# Substitutions in a minibinder for a Burkholderia Fis family regulator

The target is a Fis family transcriptional regulator from Burkholderia, possibly just one domain of it.

Target sequence: MKPRTKPTSHRSKKPLSKDMLLPLTAAVARKKALEHHLALASLQNGNGTPDALSKVFQTIYLAYFVHEATVGRHDLDQFRMAEAAVVDCAVAGKKTDIFEIPAAGRAAVEHILLMHDQQLATVPAHVIATAHARLAQFVANEKLSPIAGV

The starting design is a 64-residue helical minibinder: MSAFEKLQEEILEAARKSGNPELIKAAEEKVAAFENSGGGDAEIFRLLLFFGLIFSKYADDEEQ

Predicted structure:
């Protein structure tokens, strides 16, 4: 008969309680970062699609929710500029089937994606999970923007 | 076929393939609102965010 009793450890590897206090692994964070940077690149090189635009939209709002949770409602101008650029891209793309981030907003979008790379590498995983939950709640509403002041 | 018509089809196909009745209803409502608006700016925004949400690799259930 094999032993059934195991000592309980406070440093257990159970996936959702302890691992969620740590940042994502470097491999997971790098994979997520690659996905949104490839999406942005396609919107700058003539290969843009609504799928790529949707990824960049999602990344901007996730970055915003993480920023709000960690820094507060400060320095929101870059988020608003990035959002406006992506909205303009979406509206023009609906009319023309061409999905390119306008030059005037490109730096803001790039800045927010780079900020999200740092967030993925440094914030506890539960902060990222909460940002996803907040985005899901927001999508269920009829509001247009989760960024404060809209 | 336009890129947004393709997006609508992708949304409906994936939602129906999921077998989740709440997701199917939500997808049908978003697509119908987009069509009824004639592709208005607000409905473009909502359709794109809905697509990103249901097909995002950031969803918590992808963590193992």
């Amino acid at each position: 008969m094999k032993p059934r009793t195991k000592p309980t450890s406070h440093r257990s590897k159970k996936p959702l309680s302890k691992d969620m206090l740590l940042p994502l692994t470097a491999a997971v964070a790098r994979k997520k970062a690659l996905e949104h940077h490839l999406a942005l690149a396609s919107l700058q090189n003539g290969n843009g699609t609504p799928d790529a635009l949707s990824k960049v939209f999602q990344t901007i709002y996730l970055a915003y929710f993480v920023h709000e949770a960690t820094v507060g409602r400060h320095d929101l101008d870059q988020f608003r500029m990035a959002e406006a650029a992506v909205v303009d891209c979406a509206v023009a793309g609906k009319k023309t089937d061409i999905f390119e981030i306008p030059a005037a907003g490109r730096a803001a979008v790039e800045h927010i994606l780079l900020m999200h790379d740092q967030q993925l590498a440094t914030v506890p995983a539960h902060v990222i999970a909460t940002a996803h939950a907040r985005l899901a709640q927001f999508v269920a509403n009829e509001k247009l923007s989760p960024i404060a002041g809209v | 076929m336009s890129a947004f018509e393709k997006l609508q089809e992708e949304i409906l196909e994936a939602a129906r393939k999921s077998g989740n009745p709440e997701l199917i209803k939500a997808a049908e409502e978003k697509v119908a609102a987009f069509e009824n608006s004639g592709g208005g700016d607000a409905e473009i925004f909502r359709l794109l965010l809905f697509f990103g949400l249901i097909f995002s690799k950031y969803a918590d259930d992808e963590e193992q």

All structures and binding effects here are computed, not measured.

The binder's third helix makes most of the contacts, setting Phe45, Leu48, Leu49 and Leu53 against a hydrophobic target surface that includes Phe57, Tyr61 and Val139. Its first helix lies by the target's Pro50 and Phe99. Each mutant is built from, and compared with, the best design so far, called the template.

## 1. L7R

Binder Leu7 packs against target Pro50. Does L7R weaken binding?

Prediction: Yes, binding is weaker. No reliable pose emerges, perhaps because a charged side chain is a poor partner for proline's nonpolar ring.

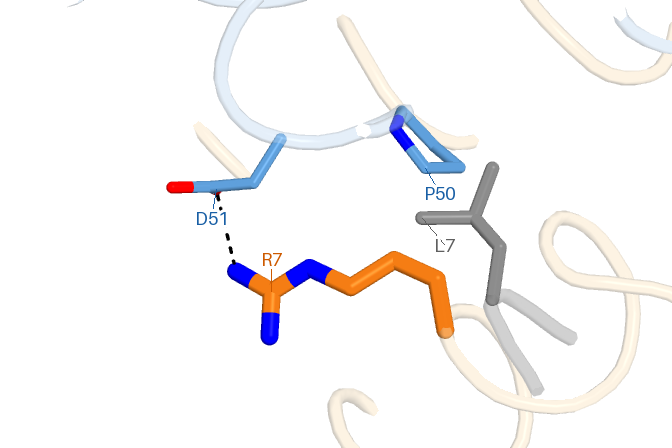
L7R beside target Pro50 and Asp51, with the old side chain gray, the new one orange and target residues blue. Each close-up shows one of several predicted models, with close polar atoms joined by dashes; the text goes by what most predictions agree on, which may be fewer bonds.

## 2. L49Y and K57Y

Binder Leu49 touches target Phe57, Tyr61 and Val139, while binder Lys57 has no lasting contact. Are L49Y and K57Y together enhancing, neutral or detrimental?

Prediction: Strongly detrimental. The binder finds no convincing placement. Tyrosine may crowd the site at 49, though either substitution could be responsible.

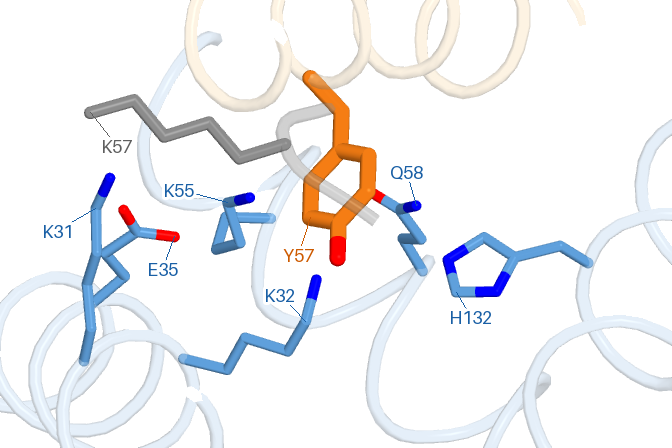
K57Y, overlaid on the earlier pose, near target Lys55, Gln58 and His132.

## 3. G39E and L49Y

Binder Gly39, in a loop, grazes target Lys94, and Leu49 sits on the hydrophobic surface. Do G39E and L49Y strengthen or weaken binding?

Prediction: They weaken it greatly, leaving the pose uncertain. L49Y is common to this mutant and the previous one, making it the likelier cause, although it is never tested alone.

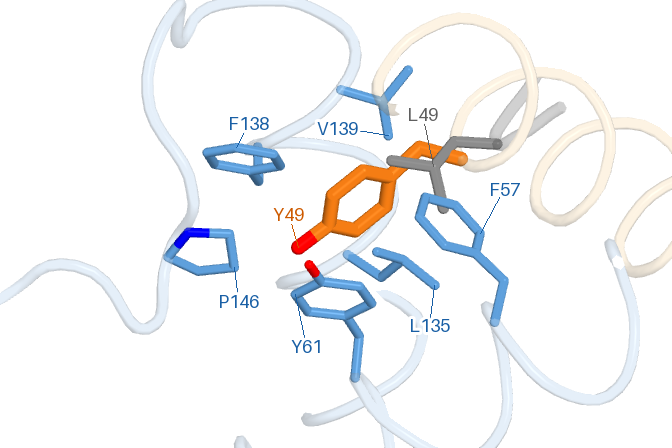
L49Y among target Phe57, Tyr61, Phe138 and Val139.

## 4. M1L and Y58H

Binder Met1 brushes target Asp97, and Tyr58 has no stable partner. Any binding benefit from M1L with Y58H?

Prediction: No benefit, no harm. Neither new residue holds a contact, suggesting that both positions are peripheral.

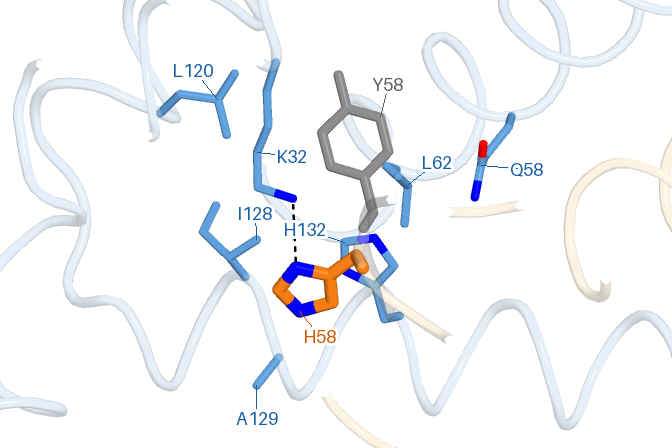
Y58H near target Gln58, Leu62 and His132.

## 5. F4L and S56A

Binder Phe4 rests on target Lys94 and Phe99, and Ser56 hydrogen-bonds to target Gln58. Is the F4L/S56A mutant a stronger or weaker binder than the template?

Prediction: A weaker one. Leu4 keeps those partners and adds Pro50, but alanine lacks serine's hydrogen-bonding hydroxyl. The pose shifts and binder Phe45 leaves target Phe57. Either loss might contribute.

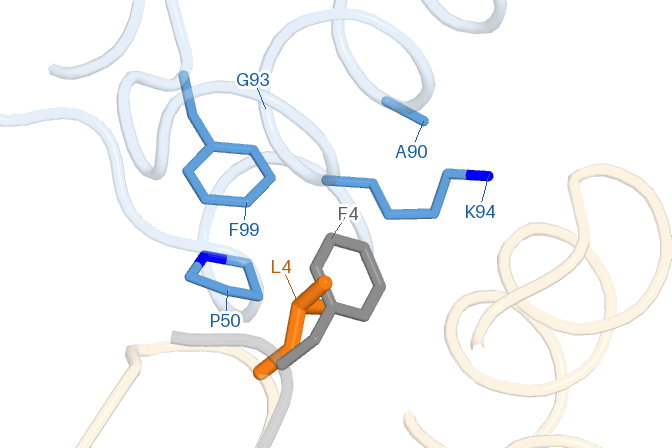
F4L beside target Pro50, Lys94 and Phe99.

## 6. F45L and R46K

Binder Phe45 contacts target Phe57, Tyr61 and Leu144, while Arg46 hydrogen-bonds to the target's Glu142 backbone. Would F45L with R46K give a better binder?

Prediction: Yes, a far better one, which becomes the template. Leu45 packs against Phe57, Tyr61 and Phe138. Lys46 hydrogen-bonds to the backbone of target Phe138, Asn141 and Lys143, and binder Lys30 reaches target Val139. The smaller leucine may let the helix seat better, and lysine's amine suits backbone carbonyls, but their shares cannot be separated here.

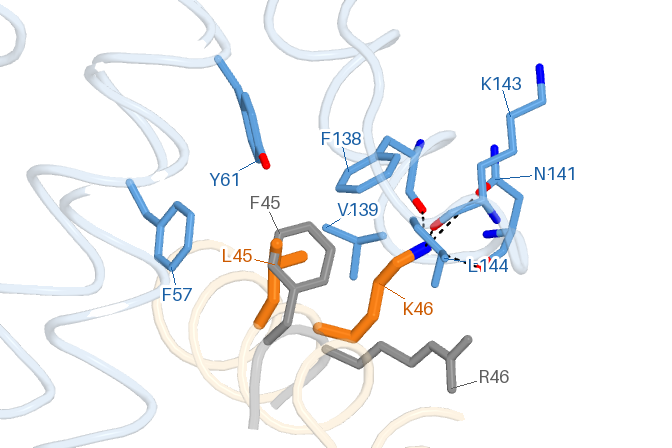
F45L and R46K with target Phe57, Tyr61, Phe138, Asn141 and Lys143.

## 7. L45W

Binder Leu45 nestles against target Phe57, Tyr61 and Phe138. Does L45W weaken binding?

Prediction: Yes, severely. Trp45 hydrogen-bonds to Tyr61 and reaches target Leu144 and Ser145, but binder Lys46 loses its bond to Phe138, and both Lys30 and Lys46 lose packing on target Val139. The bulky ring probably disrupts the surrounding fit.

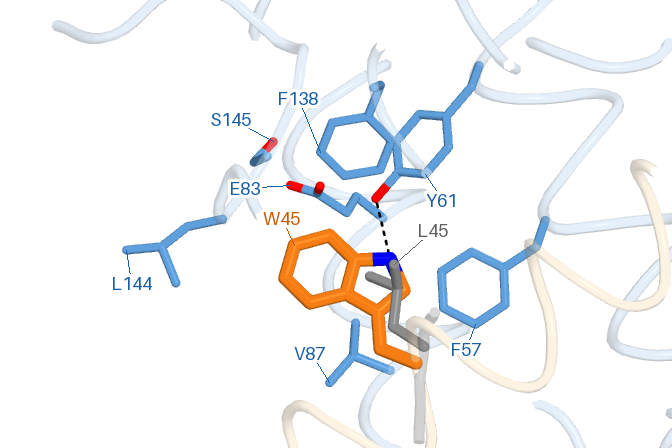
L45W among target Phe57, Tyr61, Leu144 and Ser145.

## 8. S2Y and A3I

Binder Ser2 skims target Asp97. Ala3 touches target Pro50 and Phe99 and bonds to Asp97 through its backbone. How should the effect of S2Y with A3I be classified?

Prediction: Strongly detrimental. Tyr2 remains marginal, while Ile3 keeps alanine's contacts and adds packing on Asp97. The contacts do not explain the drop.

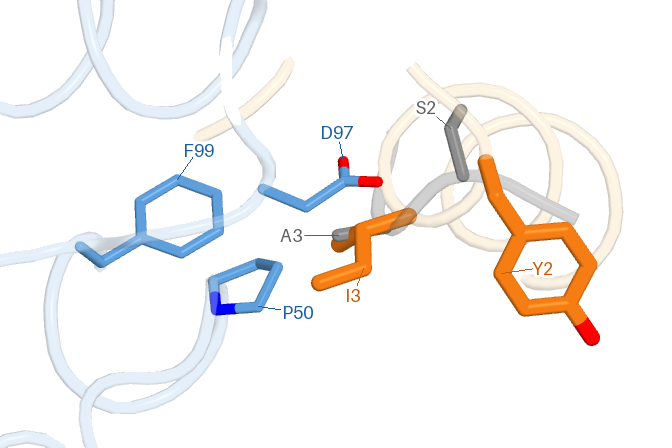
S2Y and A3I beside target Pro50, Asp97 and Phe99.

## 9. I44F

Binder Ile44 lies against target Ala90, Val91 and Lys94. Does I44F strengthen or weaken binding?

Prediction: Neither. Phe44 trades Val91 for target Phe99, and binder Gly39 and Asp41 engage Lys94. Binder Phe4 and Leu48 each lose an aromatic partner, so gains and losses may cancel.

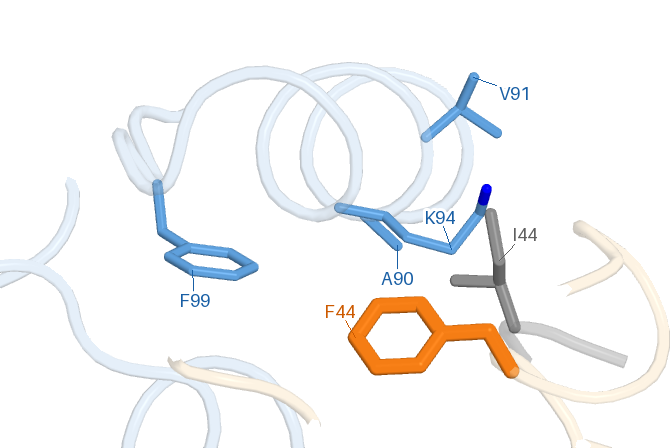
I44F with target Ala90, Val91, Lys94 and Phe99.

## 10. I44Q

The template still has Ile44 on target Ala90, Val91 and Lys94. Any benefit from I44Q?

Prediction: Yes, a benefit, and this mutant becomes the template. Gln44 packs on Ala90 and Lys94 and hydrogen-bonds to the Ala90 backbone. Binder Gly39 gains a backbone hydrogen bond to Lys94, and Asp41 a salt bridge. Those also appear with Phe44, so the amide's own bond is a plausible source of the advantage.

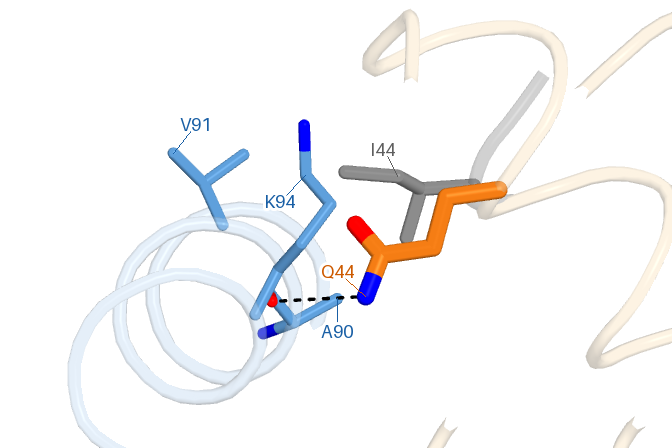
I44Q beside target Ala90, Val91 and Lys94.

## 11. D41K and K46A

Binder Asp41 pairs with target Lys94, and Lys46 bonds to the backbone of target Phe138, Asn141 and Lys143. Do D41K and K46A make a stronger binder or a weaker one?

Prediction: A weaker one, with a shifted pose. Lys41 touches target Val87 and Val91 but forfeits the salt bridge, and Ala46 only grazes target Val139. Both substitutions remove polar links, and either could matter.

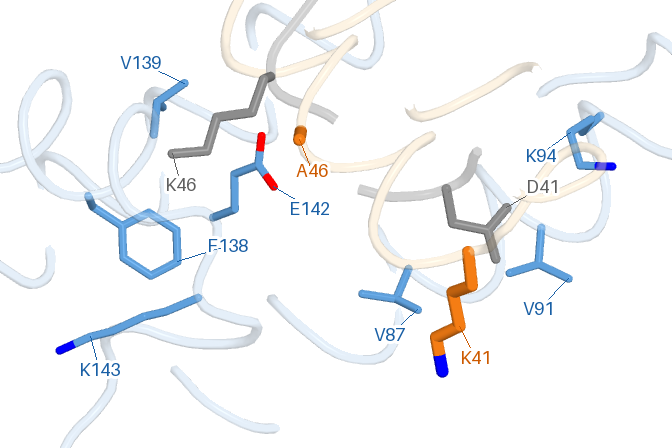
D41K and K46A with target Val91, Lys94, Phe138 and Val139.

## 12. Q44E and L53E

Binder Gln44 bonds to target Ala90, while Leu53 covers target Leu135, Ala136 and Val139. Would Q44E with L53E improve on the template?

Prediction: No, it is far worse. The binder moves, and both glutamates make only glancing contacts. Glutamate cannot donate glutamine's hydrogen bond, and a charge is costly to bury on leucine's nonpolar patch, so both may contribute.

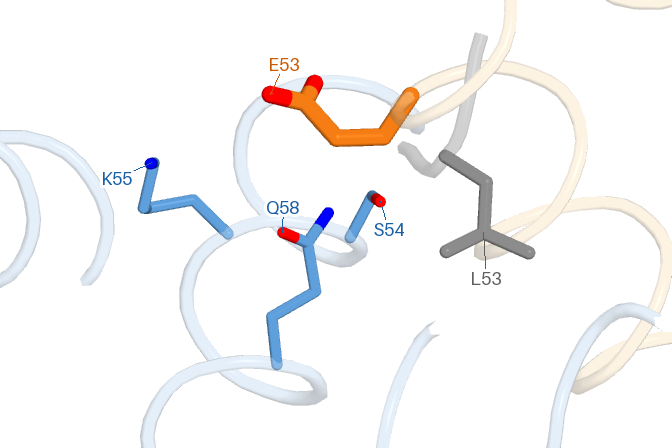
L53E near target Ser54, Lys55 and Gln58, with the old binder overlaid on the new pose.

## 13. E10R and Q44N

Binder Glu10 sits near the like-charged target Asp51, and Gln44 contacts target Ala90 and Lys94. Do E10R and Q44N weaken binding?

Prediction: No, binding is about unchanged, though the pose shifts. Arg10 forms a salt bridge with Asp51, while the shorter Asn44 loses Ala90. One effect may offset the other.

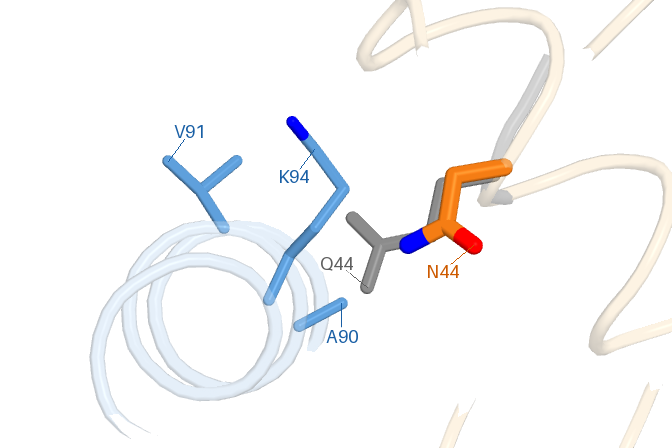
Q44N beside target Ala90, Val91 and Lys94.

## 14. N20D and K46R

Binder Asn20 has no persistent contact, while Lys46 bonds to the target backbone around Asn141. Is N20D with K46R enhancing, neutral or detrimental?

Prediction: Neutral. Asp20 stays unengaged, and Arg46 bonds to the target's Glu142 backbone instead. Either basic residue seems to serve, hinting that F45L mattered more in mutant 6.

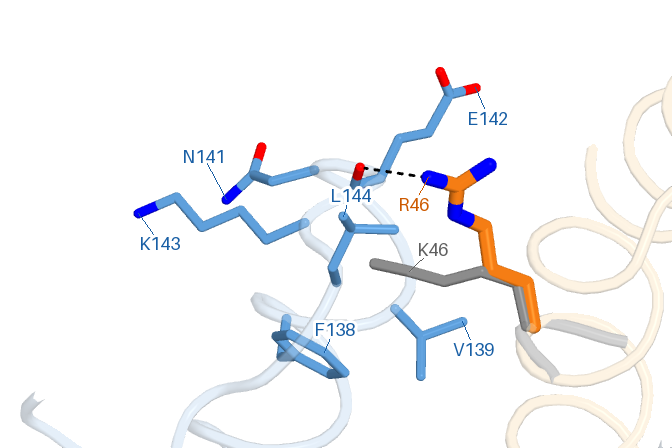
K46R with target Phe138, Asn141, Glu142 and Lys143.

## 15. Q44S and K46R

Binder Gln44 and Lys46 both hydrogen-bond to the target's backbone. Do Q44S and K46R strengthen or weaken binding?

Prediction: They weaken it. Arg46 again finds target Glu142, while Ser44 touches only target Lys94, which binder Phe34 no longer reaches. Since the previous mutant tolerates K46R, the short serine is the likelier cause.

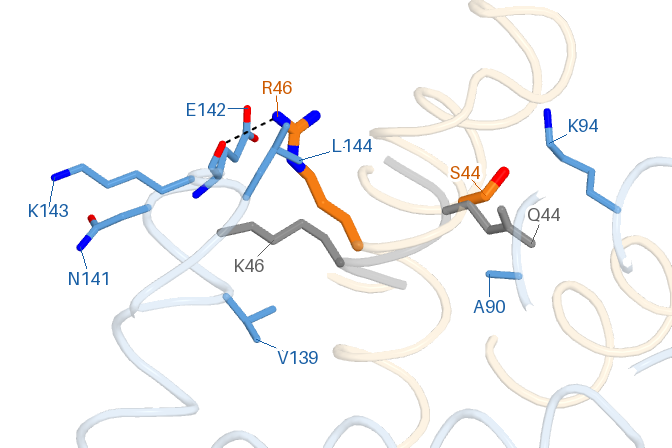
Q44S and K46R with target Ala90, Lys94 and Glu142.

## 16. K46R and G52A

Binder Lys46 contacts target Phe138 and its neighbors, and the Gly52 backbone bonds to target Ser54. Any benefit from K46R with G52A?

Prediction: Neither gain nor loss. Arg46 bonds to the backbone of target Glu142 and Lys143. Ala52 keeps glycine's bond and packs on Ser54 and target Gln58, so a methyl group apparently fits.

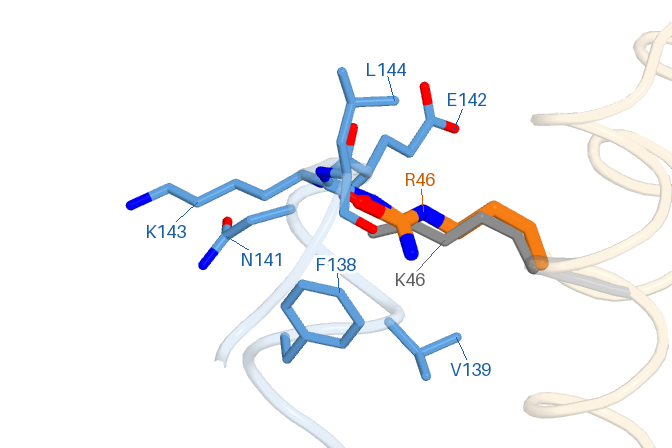
K46R beside target Asn141, Glu142 and Lys143.

## 17. L49H and D60E

Binder Leu49 touches target Phe57, Tyr61, Phe138 and Val139, while Asp60 has no regular partner. Is L49H/D60E stronger or weaker than the template?

Prediction: Neither; it binds equivalently. His49 retains the three aromatic partners and swaps Val139 for Leu144, and Glu60 stays free. Histidine's smaller ring may fit where tyrosine's does not, although the template has changed since those mutants.

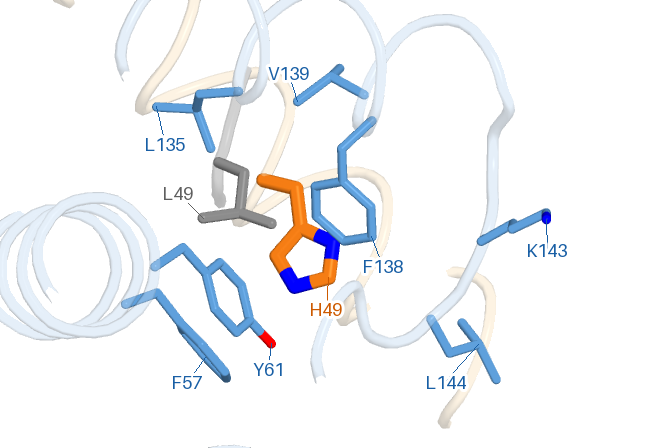
L49H among target Phe57, Tyr61, Phe138 and Leu144.

## 18. A3K and L7F

Binder Ala3 contacts target Pro50 and Asp97, and Leu7 lies on target Pro50 and Asp51. Would A3K with L7F give a better binder?

Prediction: Yes, and it becomes the template. Lys3 hydrogen-bonds to the backbone of target Gly48 and Asp97 and packs on Phe99, while Phe7 extends to target Ser54. Lysine's reach and phenylalanine's broad face may both secure the first helix; neither is tested alone.

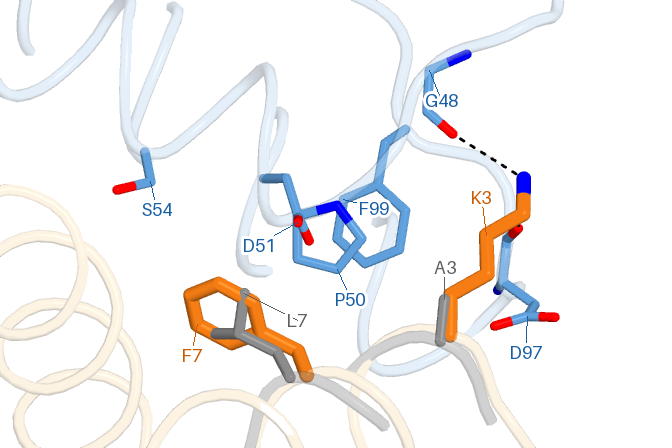
A3K and L7F with target Gly48, Pro50, Ser54, Asp97 and Phe99.

## 19. G39D and Q44H

The binder's Gly39 backbone bonds to target Lys94, and Gln44 to target Ala90. Do G39D and Q44H weaken binding?

Prediction: Yes, by a wide margin. Asp39 forms a salt bridge with Lys94, but His44 has no lasting contact and the pose shifts. Losing the amide or the flexible loop glycine could explain it.

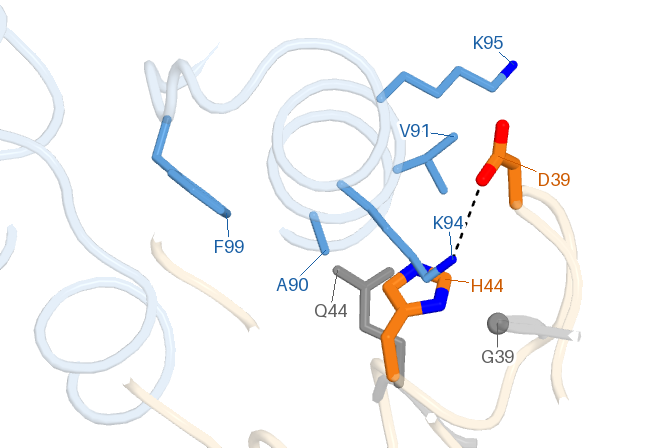
G39D and Q44H near target Ala90, Val91 and Lys94.

## The final design

The best design is mutant 18, carrying A3K, L7F, I44Q, F45L and R46K. It has a confidently modelled interface and is predicted to bind far better than the start.

Final sequence: MSKFEKFQEEILEAARKSGNPELIKAAEEKVAAFENSGGGDAEQLKLLLFFGLIFSKYADDEEQ

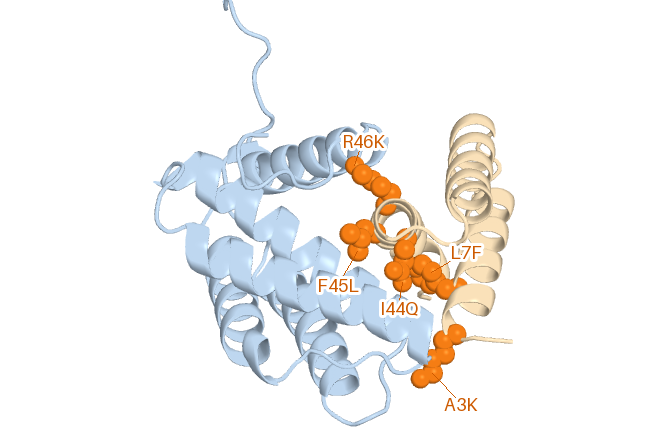
The final complex, with the target pale blue, the binder pale orange and side chains that differ from the start as orange spheres.

## What does this target want?

The predictions favor moderately sized hydrophobic side chains on the third helix. Leucines at binder positions 45, 48, 49 and 53 cover the target surface around Phe57, Tyr61 and Val139, with histidine tolerated at 49.

Around that core, they favor long polar side chains that reach the target's backbone: glutamine at 44 for Ala90, and lysine or arginine at 46 for the loop around Glu142. Binder Gly39 and Asp41 hold target Lys94. On the first helix, the favored pair is Lys3 and Phe7, beside target Pro50.

They argue against tryptophan at 45 and arginine at 7. On evidence from paired substitutions only, they also disfavor tyrosine at 49, glutamate at 53, serine, glutamate or histidine at 44, acidic residues at 39, and the combinations S2Y/A3I, F4L/S56A and D41K/K46A.